Researcher: The binder covers a surface of bacterial ribokinase made largely of strands and loops, with helical residues alongside.

The target sequence is: MKILNYGSLNIDHVYRVPHIVRPGETLSSGDLKLFAGGKGANQSVAIAKTGVEVWHAGKVGGDAQWLLDILKDAGVHTDLVRVWDGPTGHAIIQVAESGENSIVLFGGGNQHIEVGEIEATMESFGTGDVLVLQNEINNVPEIMKAAAKKGMKIYLNPAPFSEEVLSWPLELLDTLVVNETEGMELAKSEGTPEEVLDRLTSRYPDIDIIMTAGKQGAYYGRGKAREYVPIVDAPVVDTTAAGDTFLGYYLASRIAGASPRAAMERATVASSITVSRPGAMESIPTASEVDKKLGL

The starting minibinder, 75 residues long, is: SGYVDPDPSDARSVSILRTIVQTWERWYEKLLEENPDAEPGDPAWEQIEEARGILEFLQANFAAFYAQYEESQRQ

The predicted pose of the binder on its target:
Amino acid sequence: MKILNYGSLNIDHVYRVPHIVRPGETLSSGDLKLFAGGKGANQSVAIAKTGVEVWHAGKVGGDAQWLLDILKDAGVHTDLVRVWDGPTGHAIIQVAESGENSIVLFGGGNQHIEVGEIEATMESFGTGDVLVLQNEINNVPEIMKAAAKKGMKIYLNPAPFSEEVLSWPLELLDTLVVNETEGMELAKSEGTPEEVLDRLTSRYPDIDIIMTAGKQGAYYGRGKAREYVPIVDAPVVDTTAAGDTFLGYYLASRIAGASPRAAMERATVASSITVSRPGAMESIPTASEVDKKLGL
Amino acid sequence: SGYVDPDPSDARSVSILRTIVQTWERWYEKLLEENPDAEPGDPAWEQIEEARGILEFLQANFAAFYAQYEESQRQ
Repeated sequence: MKILNYGSLNIDHVYRVPHIVRPGETLSSGDLKLFAGGKGANQSVAIAKTGVEVWHAGKVGGDAQWLLDILKDAGVHTDLVRVWDGPTGHAIIQVAESGENSIVLFGGGNQHIEVGEIEATMESFGTGDVLVLQNEINNVPEIMKAAAKKGMKIYLNPAPFSEEVLSWPLELLDTLVVNETEGMELAKSEGTPEEVLDRLTSRYPDIDIIMTAGKQGAYYGRGKAREYVPIVDAPVVDTTAAGDTFLGYYLASRIAGASPRAAMERATVASSITVSRPGAMESIPTASEVDKKLGL
Repeated sequence: SGYVDPDPSDARSVSILRTIVQTWERWYEKLLEENPDAEPGDPAWEQIEEARGILEFLQANFAAFYAQYEESQRQ
């Protein structure tokens, strides 16, 4: 059984500057950092850190070898990542001394995935394999359809939410993973996690739906079945990768045969570790760290 | 780690930043070559202007980094 994550790969440039650069102006930055970014990349690393084998499929430019090295060092297979003749997706972030910031985004290779590449990638996968998807690449519906034809189980985290998600063939999913905002957007309804989950399971009765609700904990629904796991208390330092960590550990637990409740319990412990330390990808715990926190 | 903290005294850091700029230079040149007739309002015009802005930003902000590297290599 193989896990394919078809997802984004970003280079995030963070400059600390005296003030936001104006047209025609040149400023010296005393502090530049380049981060490996993208929900796709974060989720691949999260899955790899559980000890489960994962392939990342995506598209980068010639500027991303260092990013692929980071993924490989985390245990992600990157041989399905394609290189195109344009840039990798990225953010250019200026952070002024005032605390003001400026962000320029470019989709890059993430928005240039072609149907022929999808078809070629899927040739290596079939029944019993798992596909993981987010909403940071183009052609997600085409990937979903190709995976369904191959008999793969499909996990979707439709983050960030966009209206086009409503048109996707969500009935093909095995599991939908959302936070509160994404859930309410999908349901076209505000409400408590339970109310939103009721609407989503009524709309999609044959799939597993997982809703993470921050301090309220995590919720599972399928048809009329419900489970709930409370948050694990932890000092909150950085929440950036909490959702990605949760998804990786939830998926790894489910493919190992755990119940939805047991999978959410382990994923919640993993997320509590992630939020207690700085960084996105860097904060994601190994299985050994999670086991230690559980007393195993 | 999930990031690179470039050091202007380090050749690998310089190489990473240089590769980023070169990738944008090639992309900008490709957009110009493929779209010689692009006009304001065309999708291609928007792509060309976006690429120019990003390339100019990268060149401006990396210039100080390159100057520090060049200085560190003297002696």

How do they meet?

Modeller: A short binder strand pairs with a target strand, and two binder helices lie across the neighbouring surface. All the structures and outcomes here are computed, not measured. Each trial is compared with the current lead, initially the starting design.

Researcher: Take T23P+A60Q. T23, in the binder's first helix, rests against target D63 and P87, while A60, in the second, grazes target T26 and L27. Is binding preserved?

Modeller: No, it's predicted to be greatly reduced. No reliable pose emerges, so the new contacts are unknown. Proline lacks the backbone NH a helix relies on and may distort it, though Q60 could contribute.

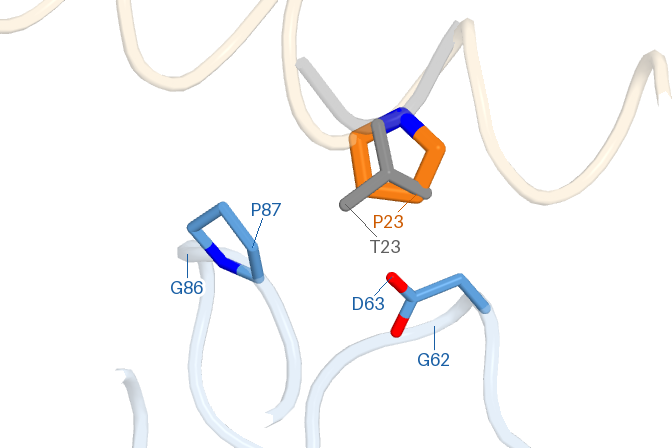
T23P laid onto the earlier pose, with the old side chain gray, the new one orange and target G62, D63, G86 and P87 blue. Throughout, dashed lines are the polar contacts of just the one model drawn; the description keeps to bonds found in a majority of the models.

Researcher: In the first helix, I20 touches target H13, and W27 lies against target W84, G86 and P87. Would I20K+W27L tighten or loosen the grip?

Modeller: Loosen it, in the prediction, and the binder's placement becomes uncertain. Burying a charge at position 20 or removing the broad ring at 27 could each be costly.

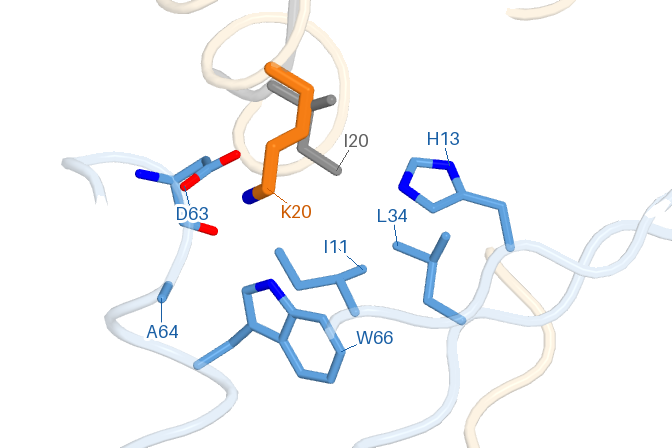
I20K laid onto the earlier pose, near target I11, H13, L34 and D63.

Researcher: Y3, on the binder's strand, contacts target K33, F35 and E282. F57, in the second helix, meets target Y15, I92 and Q94. Is Y3R+F57Y harmful or helpful?

Modeller: Neither, apparently, so the current lead stays. In the model, R3 keeps target K33 and F35, despite sharing the lysine's charge, and Y57 keeps target Y15 and I92. Enough packing probably survives.

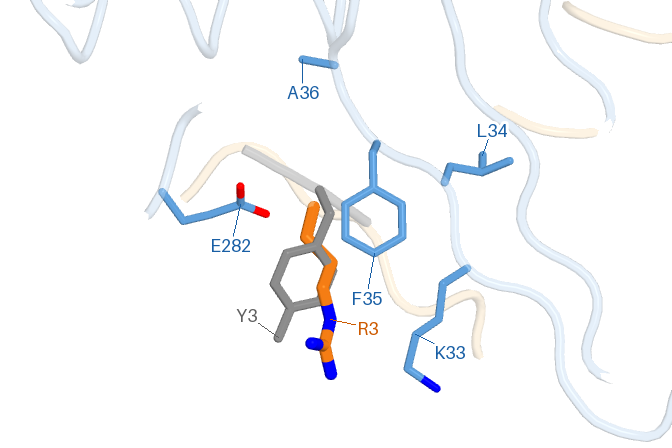
Y3R beside target K33, F35 and E282.

Researcher: Strand residue V4 makes a backbone hydrogen bond with target L34 and touches target W66. T19, in the first helix, meets target D63. Is V4P+T19R expected to keep, gain or lose binding?

Modeller: Likely to lose binding. P4 still touches target W66, and R19 reaches target G62 and D63, but the backbone bonds from binder positions 4 and 2 to target L34 and A36 disappear. Proline plausibly disrupts the strand pairing.

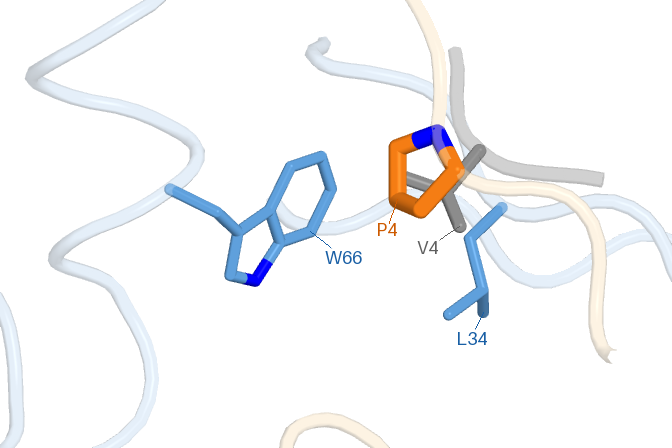
V4P beside target L34 and W66.

Researcher: Y3H+L17T+W24E replaces the strand's tyrosine and two first-helix residues: L17, against target L32, and W24, against target P87, H90 and F106. Does binding survive intact?

Modeller: No, predicted binding is reduced. H3 keeps target F35 and hydrogen-bonds to target E282, but T17 and E24 hardly reach the surface. The new bond probably cannot repay the lost hydrophobic packing.

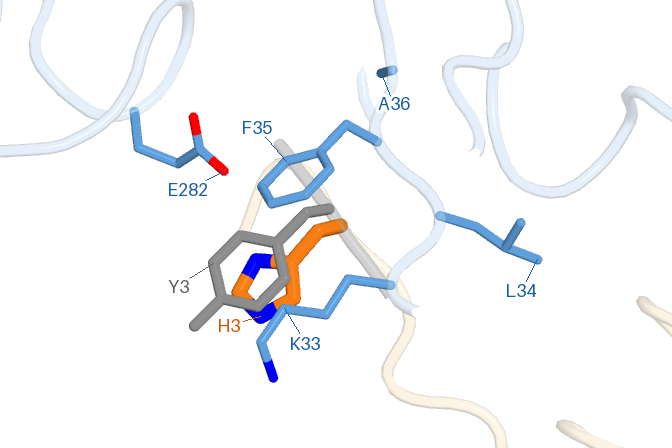
Y3H with target K33, F35 and E282.

Researcher: E50, in the second helix, leans on target F106. Would W27L+E50L+F57N, which also replaces the rings against target W84 and Y15, tighten or loosen the hold?

Modeller: Loosen it sharply, by the prediction. There is no dependable pose to inspect. Removing two aromatic groups may strip away too much packing, but the three changes cannot be separated.

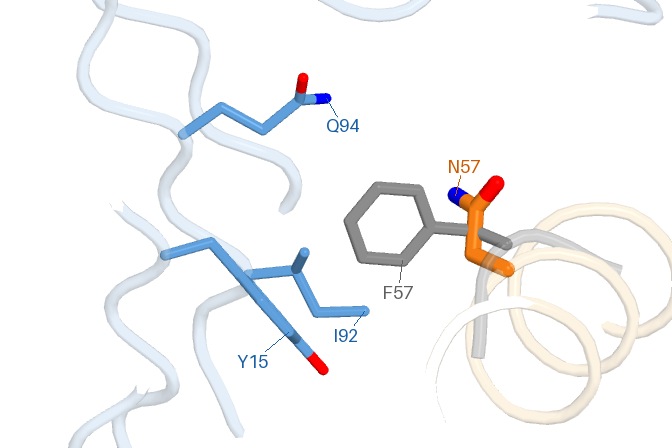
F57N laid onto the earlier pose, with target Y15, I92 and Q94.

Researcher: In the first helix, I16 sits against target W66, and T23 against target D63 and P87. Is I16H+T23V harmful or helpful?

Modeller: Helpful, apparently: predicted binding improves, and this becomes the current lead. H16 only brushes target W66, while V23 keeps both contacts and adds target G62. Binder W24 also gains a hydrogen bond to target H90. Valine has a methyl where threonine has a hydroxyl, which may suit the target's proline ring, although neither change is tested alone.

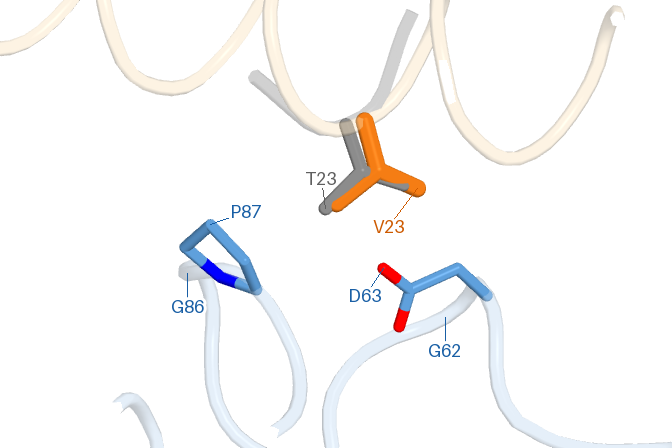
T23V among target G62, D63, G86 and P87.

Researcher: Binder L17 touches target L32, T19 touches target D63, and V23 sits as you describe. Should L17Q+T19L+V23F keep, gain or lose binding?

Modeller: It's expected to keep it, and the changes are not carried forward. Q17 still meets target L32, L19 has no lasting contact, and F23 lies on target P87, H90 and F106. Binder W24 gives up the first two of those, so the larger ring seems mostly to redistribute packing.

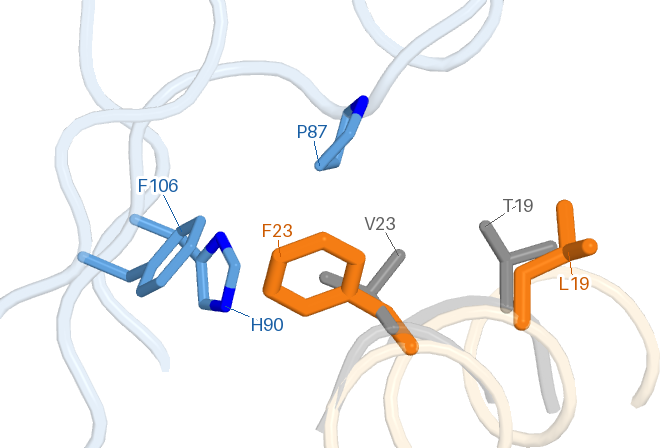
V23F and T19L with target P87, H90 and F106, the old binder laid onto the new pose.

Researcher: P6, in the loop after the binder's strand, contacts target L32 and L34. I20 now only skims target I11, H13, L34, D63 and H90. Is binding preserved in P6N+I20V?

Modeller: No, it's predicted to fall steeply, leaving no trustworthy pose. Polar asparagine may suit the two leucines poorly, and the shorter valine may leave a gap.

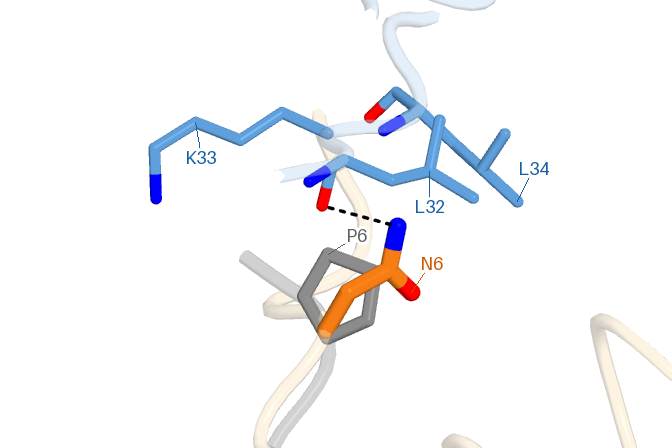
P6N beside target L32, K33 and L34.

Researcher: Binder P6 lies on those leucines, W24 hydrogen-bonds to target H90, and second-helix L58 grazes target H13, Y15 and I92. Would P6M+W24F+L58F tighten or loosen the grip?

Modeller: Tighten it, as modelled, and all three enter the current lead. M6 keeps both leucines and adds a backbone hydrogen bond with target L32. F24 loses its predecessor's hydrogen bond but still covers target P87, H90 and F106, while F58 settles against target H13 and I92. Methionine has the backbone NH that proline lacks, so longer strand pairing and fuller packing may both contribute.

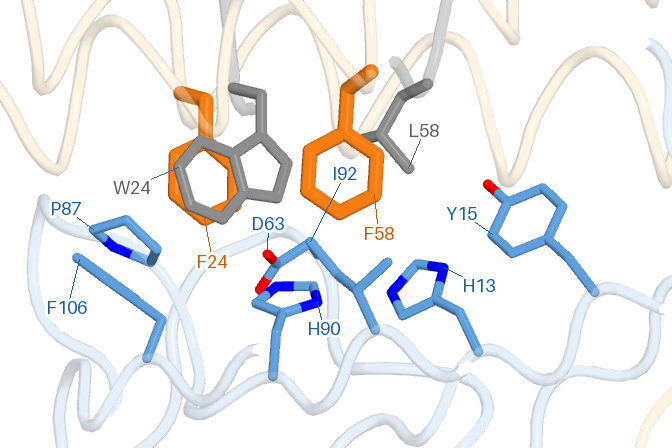
W24F and L58F with target H13, P87, H90, I92 and F106.

Researcher: Strand residue D5 forms a salt bridge with target K33 but lies near the like-charged target D31. Y69, in the second helix, has no stable contact. Is D5E+Y69W harmful or helpful?

Modeller: Neither, the prediction suggests, and the current lead is unchanged. E5 rests on target K33, and W69 also lacks a stable contact. Losing both the salt bridge and the repulsion may roughly cancel out.

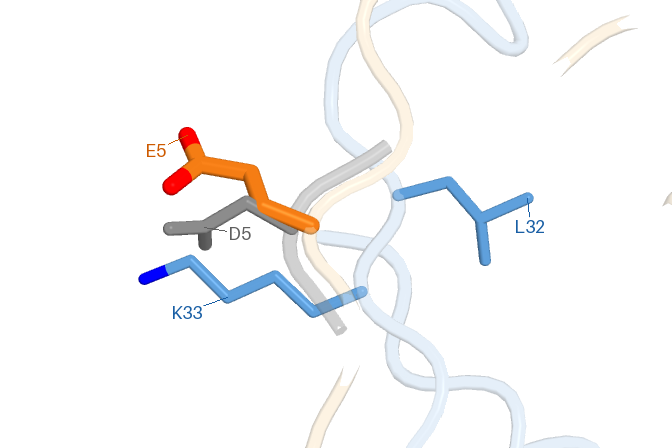
D5E beside target L32 and K33.

Researcher: D5E+H16I replaces that same aspartate along with H16, which now lies against target W66. Is it expected to keep, gain or lose binding?

Modeller: Likely to gain binding, and it becomes the current lead. E5 meets target K33, I16 meets target W66, and binder V4 and N61 gain packing against target L34 and L27, respectively. The previous trial hints that restoring a hydrophobic neighbour for the tryptophan matters, but does not isolate it.

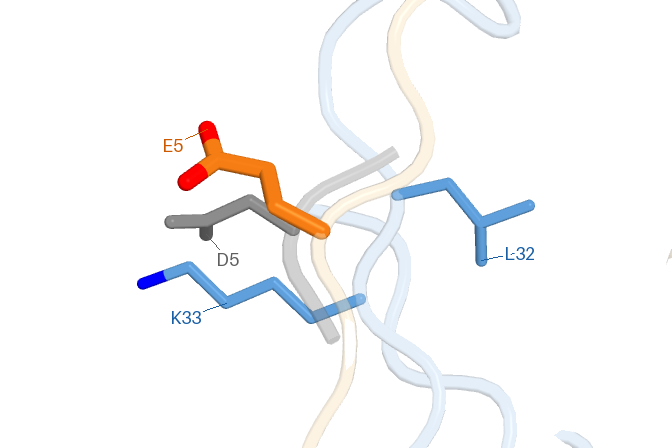
D5E with target L32 and K33.

Researcher: Binder Y3 now contacts target K33 and F35, while loop residue P8 has no regular partner. Is binding preserved in Y3R+P8S?

Modeller: No, computed binding is greatly reduced. R3 keeps target F35 but brings its charge near target K33 without packing against it, and S8 finds no regular partner either. Y3R is tolerated alongside F57Y in the starting design, so repulsion alone doesn't explain this. The altered background or a floppier loop may matter.

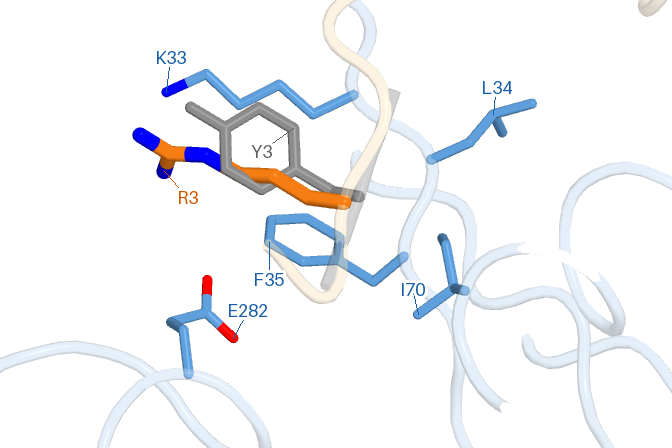
Y3R near target K33, F35, I70 and E282.

Researcher: Binder E5 touches target K33, and F58 spans target H13, H90 and I92. Would E5Q+F58M tighten or loosen the hold?

Modeller: Neither, in the prediction, so the current lead stands. Q5 keeps its contact and hydrogen-bonds to target D31 and the backbone of target L32, while M58 retains only target H90. Polar gains may offset lost packing.

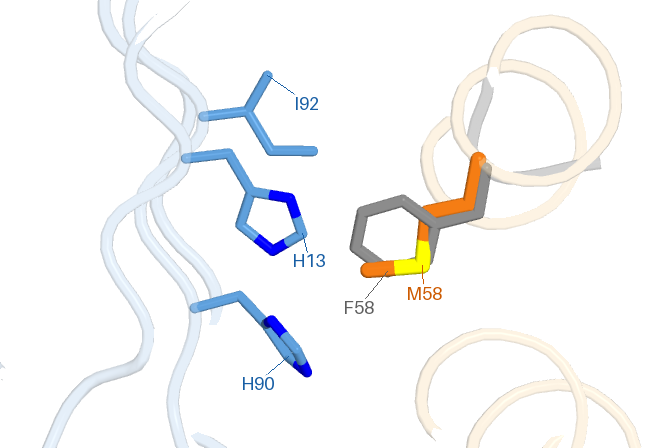
F58M with target H13, H90 and I92.

Researcher: Binder F24 now rests on target P87 and F106, and second-helix Q68 hydrogen-bonds to target S29. Is F24W+Q68E harmful or helpful?

Modeller: Harmful, apparently, to predicted binding. W24 regains its hydrogen bond to target H90, but E68 loses target S29, and binder I20 loses target H13 and H90. The bigger ring may displace its neighbour, or the missing glutamine bond may be responsible.

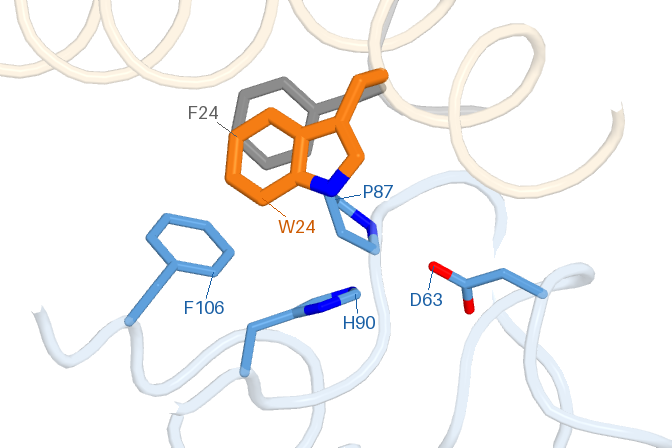
F24W among target D63, P87, H90 and F106.

Researcher: Which design is best overall?

Modeller: The one carrying D5E+P6M+T23V+W24F+L58F, with I16 restored. It is predicted to be far better than the start, and its interface is confidently modelled.

Its sequence is: SGYVEMDPSDARSVSILRTIVQVFERWYEKLLEENPDAEPGDPAWEQIEEARGILEFFQANFAAFYAQYEESQRQ

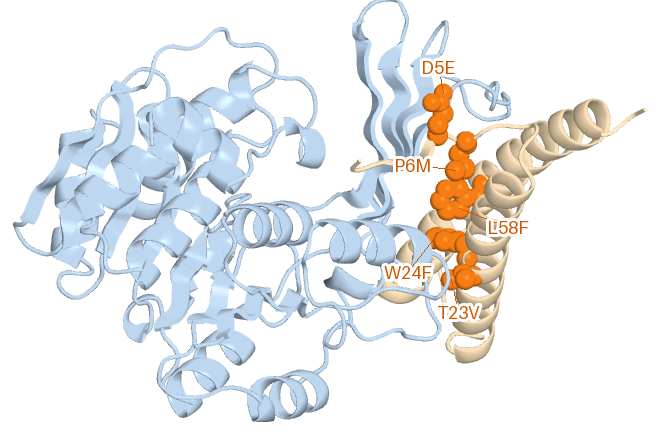
The final complex, with the target pale blue, the binder pale orange and side chains that differ from the start as orange spheres.

Researcher: What does this target want from a binder?

Modeller: The predictions favor backbone pairing of binder G2, V4 and M6 with target A36, L34 and L32, with Y3 lying on target K33 and F35. In the first helix, they favor aliphatic I16 against target W66, I20 against target H13 and H90, and compact V23 by target P87. Aromatic F24 and W27 flank that proline, while F57 and F58 cover the patch around target Y15, H13 and I92. Polar groups suit the margins: glutamate or glutamine at binder position 5, K30 by target D85, and Q68 by target S29.

Because the changes come in groups, individual preferences remain inferences. Still, the predictions argue against proline within the binder's strand or first helix, charge at positions 20 or 24, and trading the rings at 27 and 57 for smaller side chains.